Designing a minibinder against the HAD-hydrolase YfnB

The surface covered by the binder was one helix of YfnB, a HAD-hydrolase from Piscirickettsia, together with the segments flanking it. This patch offered nonpolar valine and leucine side chains, bordered by polar and charged groups.

Target sequence: MEDYQCLIFDLDDTLYNFSYAQSIALEKLYARYFGDVCRYDDFKERYQAINRSYWQQVEAGVIRAGQLSVLRFTELKECFKTTALVKDLVEFYHHESCTLPVWCQGAEQALPLLTKQFSCALLSNGTRRDQLAKLQALGLMDAFYPVIFSDELGVSKPNSDVFQPILNTLNVQPKDCLLIGDSLTSDYQAALNIGMDFCWFNEKNVKYSGESSPKIEINSLMELVRYLRMAQATVNDERLQSK

Starting minibinder, 94 residues: MTALELFAKVIARLARAMGIPIDGDAVNRMSYEGKKAVVAALTAEFKRRKRRYDADPGAYSDAGKRAHKVAESLVYDLHYRIAFLDDNPELLKN

Structure prediction before any mutation:
Amino acid sequence: MEDYQCLIFDLDDTLYNFSYAQSIALEKLYARYFGDVCRYDDFKERYQAINRSYWQQVEAGVIRAGQLSVLRFTELKECFKTTALVKDLVEFYHHESCTLPVWCQGAEQALPLLTKQFSCALLSNGTRRDQLAKLQALGLMDAFYPVIFSDELGVSKPNSDVFQPILNTLNVQPKDCLLIGDSLTSDYQAALNIGMDFCWFNEKNVKYSGESSPKIEINSLMELVRYLRMAQATVNDERLQSK
Amino acid sequence: MTALELFAKVIARLARAMGIPIDGDAVNRMSYEGKKAVVAALTAEFKRRKRRYDADPGAYSDAGKRAHKVAESLVYDLHYRIAFLDDNPELLKN
């Protein structure tokens, strides 16, 4: 059992239920701008493929997160004969996907407990503008220190250089930290690259069969609270026995 | 797809919407400055057509009106894209 000093959180699909917010935003985007030029299933399938491709480029360092939305909606418009302006698609999607007060499982209950006991930092590959809107929607503007948007760093997860501002600000080492996130290709790989423990927030029960496995796997952030309380009790018992 | 390949595709889409023959592969091989020159030429031609359209939109078929609005949106997007690429010069690398 580890005795962590710092918890590092991803935002999307860890605290902010972006999968849900995105599904709502896509339905509204379709209805407003694409409903008379294609079927929703074709629209959704193409959007998902385009979006996945550009996020893979962010993870590979080929583009920055701040460049993604213009590129994605330009390519999406090329697939369909909408007269919508790319600028309008970008702004509409931002508003509809980033301003809903939607929590991931157990996050609303867990965060007050965790922030009282641990230094809690935020680390996201998203843009400052998008991620601050989500934090505002959840009432979390003051919940984390430091707050790191990798878009502003010039590096992205899974490159482990993204951790350095947090490690320096809090004067901790990777072994003192636990990263909490949902993404195996982004969050877990970043943690592996620097030898940091990872808590996999697996709300969707995705199967994983890689060579190594995350230290912790949870379906609700309240499970993390329980895990850390048991780990603290174990550390205290070991100290008493050694004295 | 790279940002410059996507820019070339939108240029070719505008030319098609205006009924102007264009070699999309040739546009794709152009430098960024060459691509901007093609956009400027297509924009100038679109502006000539827009004056005629605005003077009498009722002279156009439903298909003609749709083609005009498609071209208009693509002219806007291309200039928005140029501003985007000018602010993101690392995307101009091949």

The binder's first helix lay against target Thr74, Glu75 and Glu78. Its fourth helix ran across target Val70, Leu71, Lys77 and Val86, and its fifth met target Gln67. All structures and changes in binding described here were computed, not measured. Each variant was made from the best design so far and compared with it.

1. After mutation of aspartate 54 to glutamate and phenylalanine 84 to alanine, predicted binding was greatly reduced. Binder Asp54, in helix 3, had made no lasting contact, whereas Phe84, in helix 4, had rested against target Gln67, Val70 and Leu71. The variant could not be placed reliably on the target. Loss of the ring was the likelier cause, although this pair did not separate the two effects.

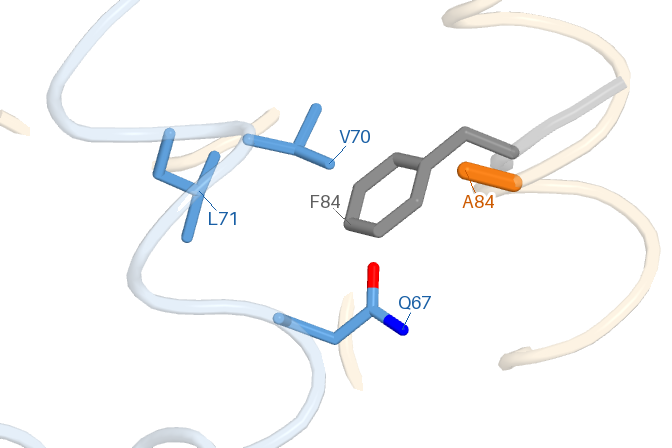
Phenylalanine 84 to alanine, with the old side chain in gray, the new one in orange and target Gln67, Val70 and Leu71 in blue. Dashes in these pictures mark polar contacts in a single prediction; a bond that most other predictions lack is treated as absent in the text.

2. With methionine 1 changed to leucine and leucine 91 to glutamine, modelled binding moved sharply downward. Binder Met1 had only grazed target Tyr54, Gln57 and Glu75, while Leu91, in helix 5, had leaned on target Gln67. No dependable bound arrangement emerged, and neither mutation could be blamed alone.

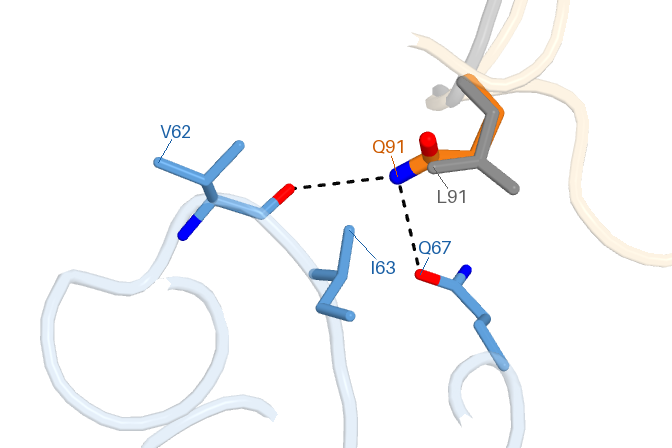
Leucine 91 to glutamine, beside target Val62, Ile63 and Gln67.

3. Mutating aspartate 77 to proline greatly weakened the predicted complex. Binder Asp77 had touched target Lys77 and Val86, forming a salt bridge to the first and a hydrogen bond to the backbone of the second. Proline can supply neither bond and probably also distorted helix 4, which would explain why the binder's placement became uncertain.

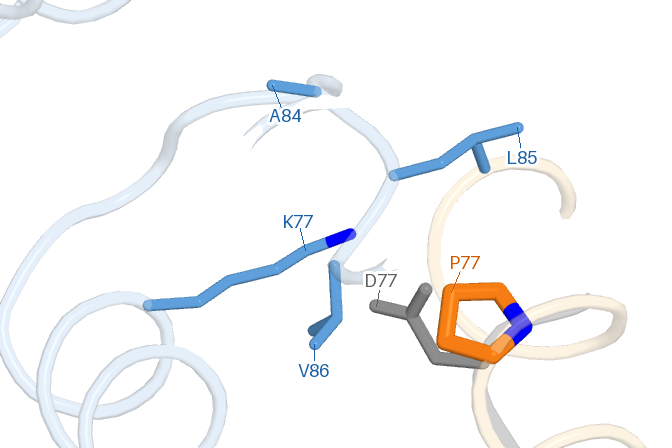
Aspartate 77 to proline, overlaid on the earlier design's pose, with target Lys77, Ala84, Leu85 and Val86.

4. The expectation for leucine 91 to histidine was weaker binding. The histidine kept the contact with target Gln67 and added target Arg64, while binder Ala3 reached target Leu71. However, binder Asp77 lost its packing against target Lys77, binder Arg81 its hydrogen bond to target Thr74, and binder Phe84 its contact with target Val70. Accommodating the ring may have shifted the whole binder.

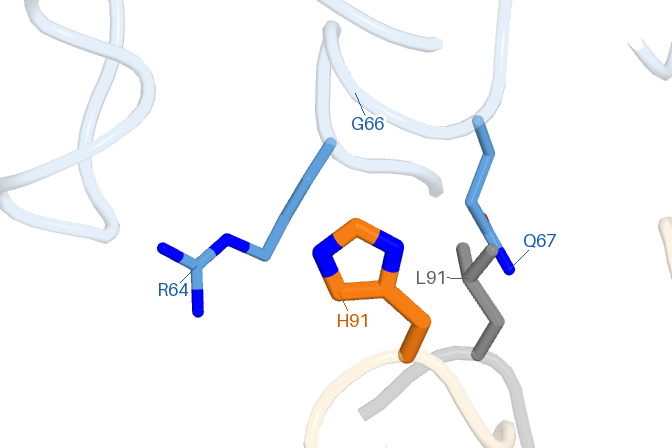
Leucine 91 to histidine, with the old binder overlaid on the new pose, near target Arg64, Gly66 and Gln67.

5. Lysine 93 to tyrosine amounted to a predicted improvement and was carried forward. Neither side chain at this helix 5 position touched the target consistently, so their contacts did not explain the gain.

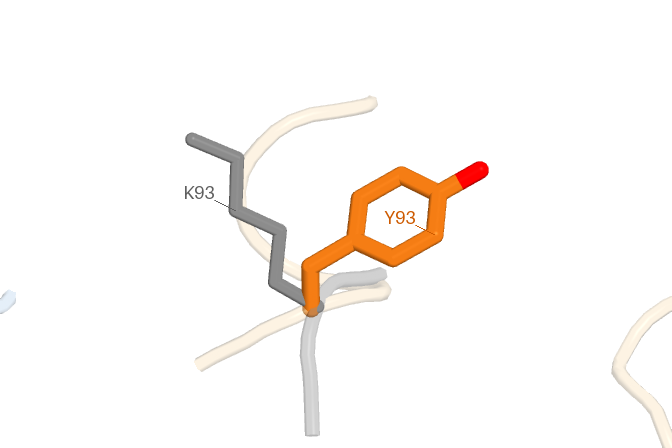
Lysine 93 to tyrosine, with no target residue near enough to draw.

6. After phenylalanine 84 to alanine alone, computed binding was much reduced. The binder again had no trustworthy placement, so this mutation was sufficient to cause the kind of loss seen in variant 1. A methyl group presumably could not replace the broad ring covering target Gln67, Val70 and Leu71.

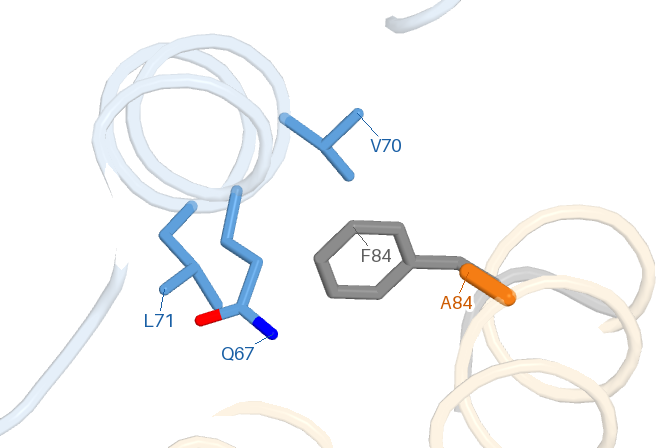
Phenylalanine 84 to alanine, overlaid on the earlier design's pose, with target Gln67, Val70 and Leu71.

7. Changing leucine 91 to alanine sent predicted binding steeply downward. The shorter side chain scarcely reached target Gln67. Binder Phe84 also lost its packing against target Val70 and Leu71, and binder Asn88 lost a hydrogen bond to target Arg64. Leucine therefore seemed to brace the neighbouring interface as well as making its own contact.

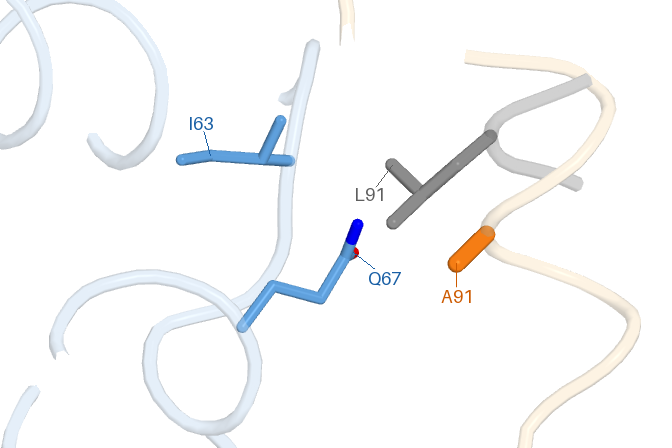
Leucine 91 to alanine, beside target Ile63 and Gln67.

8. With arginine 49 changed to glutamine and leucine 85 to methionine, the modelled complex strengthened, and both mutations were kept. Neither position, in helices 3 and 4 respectively, engaged the target steadily before or after, and binder Arg81 even lost its hydrogen bond to target Thr74. The contacts left the gain unexplained, and neither mutation could be credited alone.

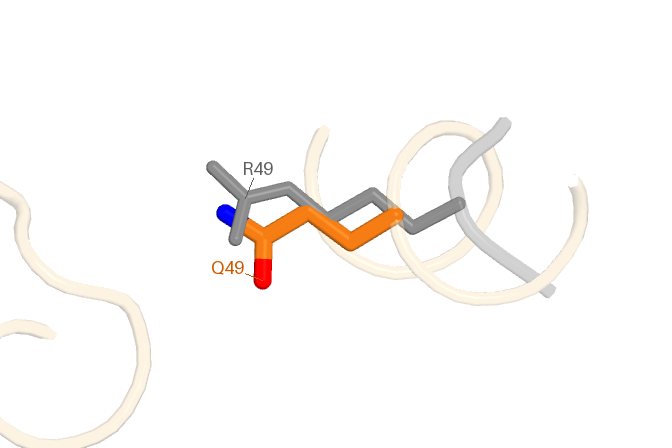
Arginine 49 to glutamine, with no target residue within drawing distance.

9. Leucine 91 to lysine was expected to weaken binding. Instead of resting on target Gln67, the lysine hydrogen-bonded to the backbone of target Gly154. The backbone of binder Met1 gained bonds to target Tyr54 and Gln57, and binder Ala3 met target Leu71. But binder Phe84 lost its packing against that leucine, and binder Arg13 lost bonds to the backbone of target Lys77 and Phe80. As with histidine, new contacts apparently came at the cost of more useful ones.

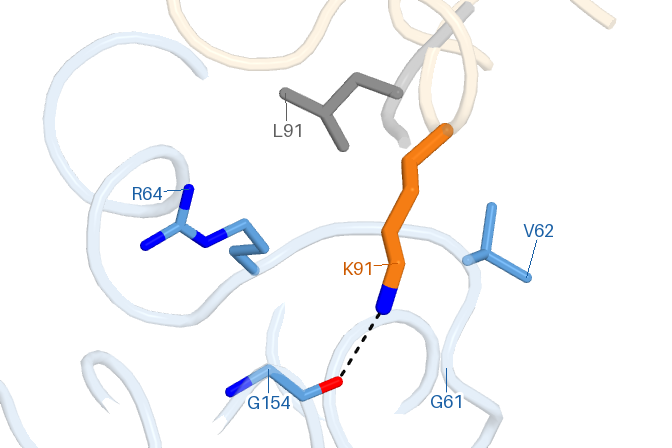
Leucine 91 to lysine, with the old binder overlaid on the new pose, near target Gly61, Val62, Arg64 and Gly154.

10. Arginine 81 to lysine was a roughly neutral change in predicted binding and was not kept. Both side chains, projecting from helix 4, merely brushed target Leu71 and Thr74. Exchanging one long, positive residue for another probably altered little.

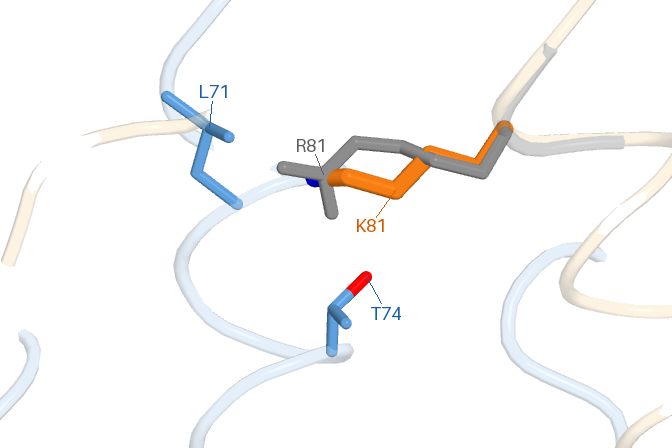
Arginine 81 to lysine, beside target Leu71 and Thr74.

11. After valine 70 to isoleucine and phenylalanine 84 to serine, modelled binding was severely reduced. Binder position 70 lost its faint touch on target Lys81 and Thr83, and the small, polar serine kept none of the ring's contacts. Hydrogen bonds from binder Arg13, Asn88 and Glu90 also disappeared. Variant 6 suggested the missing ring as the main cause, although the isoleucine may have contributed.

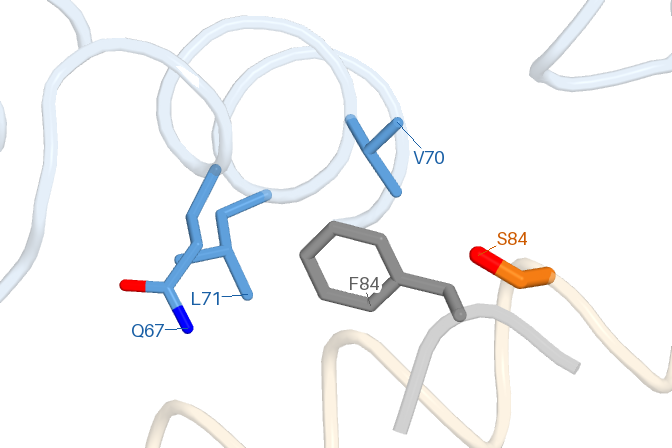
Phenylalanine 84 to serine, with target Gln67, Val70 and Leu71.

12. With serine 73 changed to threonine and phenylalanine 84 to alanine, computed binding moved far downward. Binder Ser73 had hydrogen-bonded to target Lys77 and nestled against target Thr83, but the variant gave no reliable complex. Because the alanine mutation had already done this alone, little could be learned about threonine.

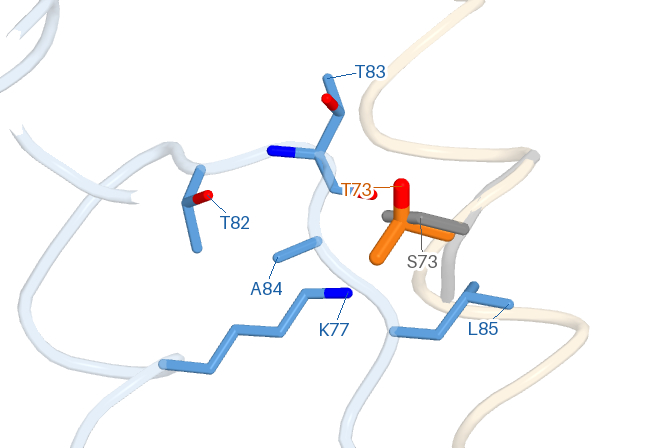
Serine 73 to threonine, overlaid on the earlier design's pose, with target Lys77, Thr82, Thr83, Ala84 and Leu85.

13. Leucine 91 to alanine, now in the design carrying Gln49 and Met85, again greatly weakened the predicted complex. Alanine hardly met target Gln67, binder Asn88 lost its hydrogen bond to that residue, and binder Phe84 slipped off target Leu71. Binder Arg13 also lost its bond to the backbone of target Phe80. New contacts from binder Met1 and Ala3 evidently did not compensate.

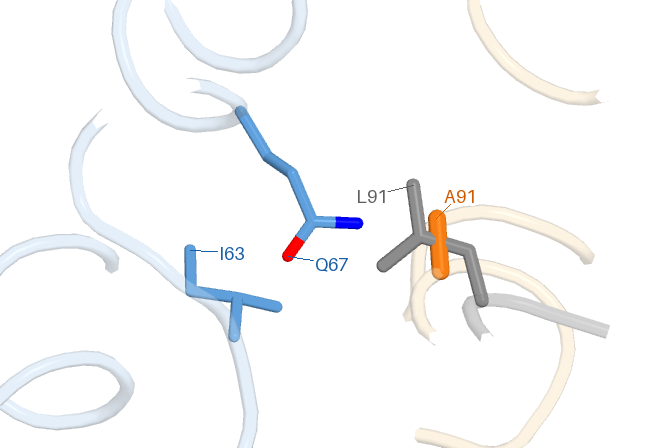
Leucine 91 to alanine, with target Ile63 and Gln67.

14. The expectation for alanine 3 to methionine with leucine 74 to aspartate was much weaker binding. Binder Met3 settled against target Leu71, which alanine had only grazed, while binder Leu6 lost that contact. Binder Asp74, like the leucine before it, scarcely reached target Lys77. Binder Arg81 gained packing against target Thr74, but binder Arg13 lost its bond to the backbone of target Phe80 and approached the like charge of target Lys77. Either crowding by methionine or a new charge unsettling helix 4 could have been responsible.

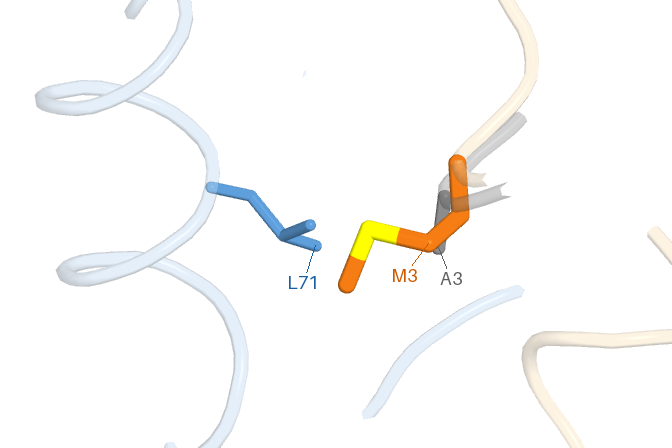
Alanine 3 to methionine, beside target Leu71.

15. Lysine 9 to arginine with aspartate 77 to threonine was a large predicted setback. Binder Lys9 had only skimmed target Glu78, whereas binder Asp77 had bonded to target Lys77 and the backbone of target Val86. The variant could not be positioned with confidence. Loss of the carboxylate was a plausible cause, consistent with variant 3, though not isolated here.

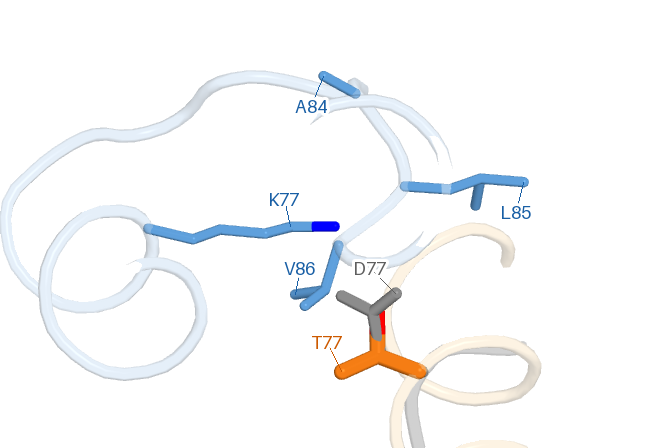
Aspartate 77 to threonine, overlaid on the earlier design's pose, with target Lys77, Ala84, Leu85 and Val86.

16. After arginine 81 to phenylalanine, predicted binding improved, and the mutation was kept. The ring packed against target Leu71 and Thr74, which arginine and lysine had only brushed. An aromatic face probably suited the leucine and the threonine's methyl group better than a flexible, charged chain did.

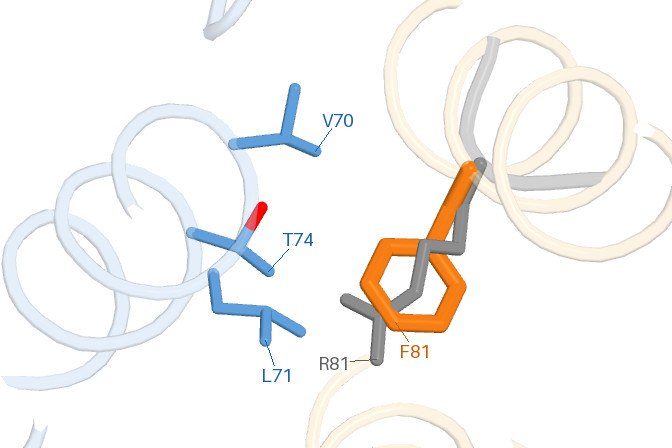
Arginine 81 to phenylalanine, with target Val70, Leu71 and Thr74.

The best design overall was variant 16, which combined arginine 49 to glutamine, arginine 81 to phenylalanine, leucine 85 to methionine and lysine 93 to tyrosine. It was predicted to bind far better than the starting design, with a confidently modelled interface.

Final sequence: MTALELFAKVIARLARAMGIPIDGDAVNRMSYEGKKAVVAALTAEFKRQKRRYDADPGAYSDAGKRAHKVAESLVYDLHYFIAFMDDNPELLYN

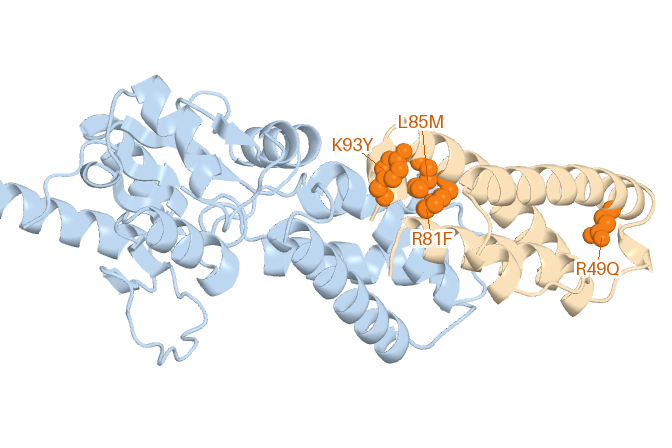
The whole final complex, with the target in pale blue, the binder in pale orange and side chains that differ from the start as orange spheres.

The predictions favored a binder whose fourth helix laid large, nonpolar rings, Phe81 and Phe84, over target Gln67, Val70, Leu71 and Thr74. They also favored aspartate at binder position 77, paired with target Lys77, and leucine at position 91, against target Gln67. Tyr93 and the pairing of Gln49 with Met85 helped without steady target contact.

Other binder residues completed the modelled interface, although none was tested alone. Nonpolar Leu6 and Val10 lay along the target helix, aromatic Tyr76 and Tyr80 covered target Leu85 to Lys87, and polar Ser73 and Asn88 supplied hydrogen bonds. Binder Arg13 and Glu90 formed salt bridges with target Glu78 and Arg64, respectively.

The predictions disfavored small residues at binder position 84, proline and possibly other uncharged residues at 77, and short, polar or charged replacements at 91. Above all, they favored keeping the central packing and charge pairs intact over adding contacts at the edges.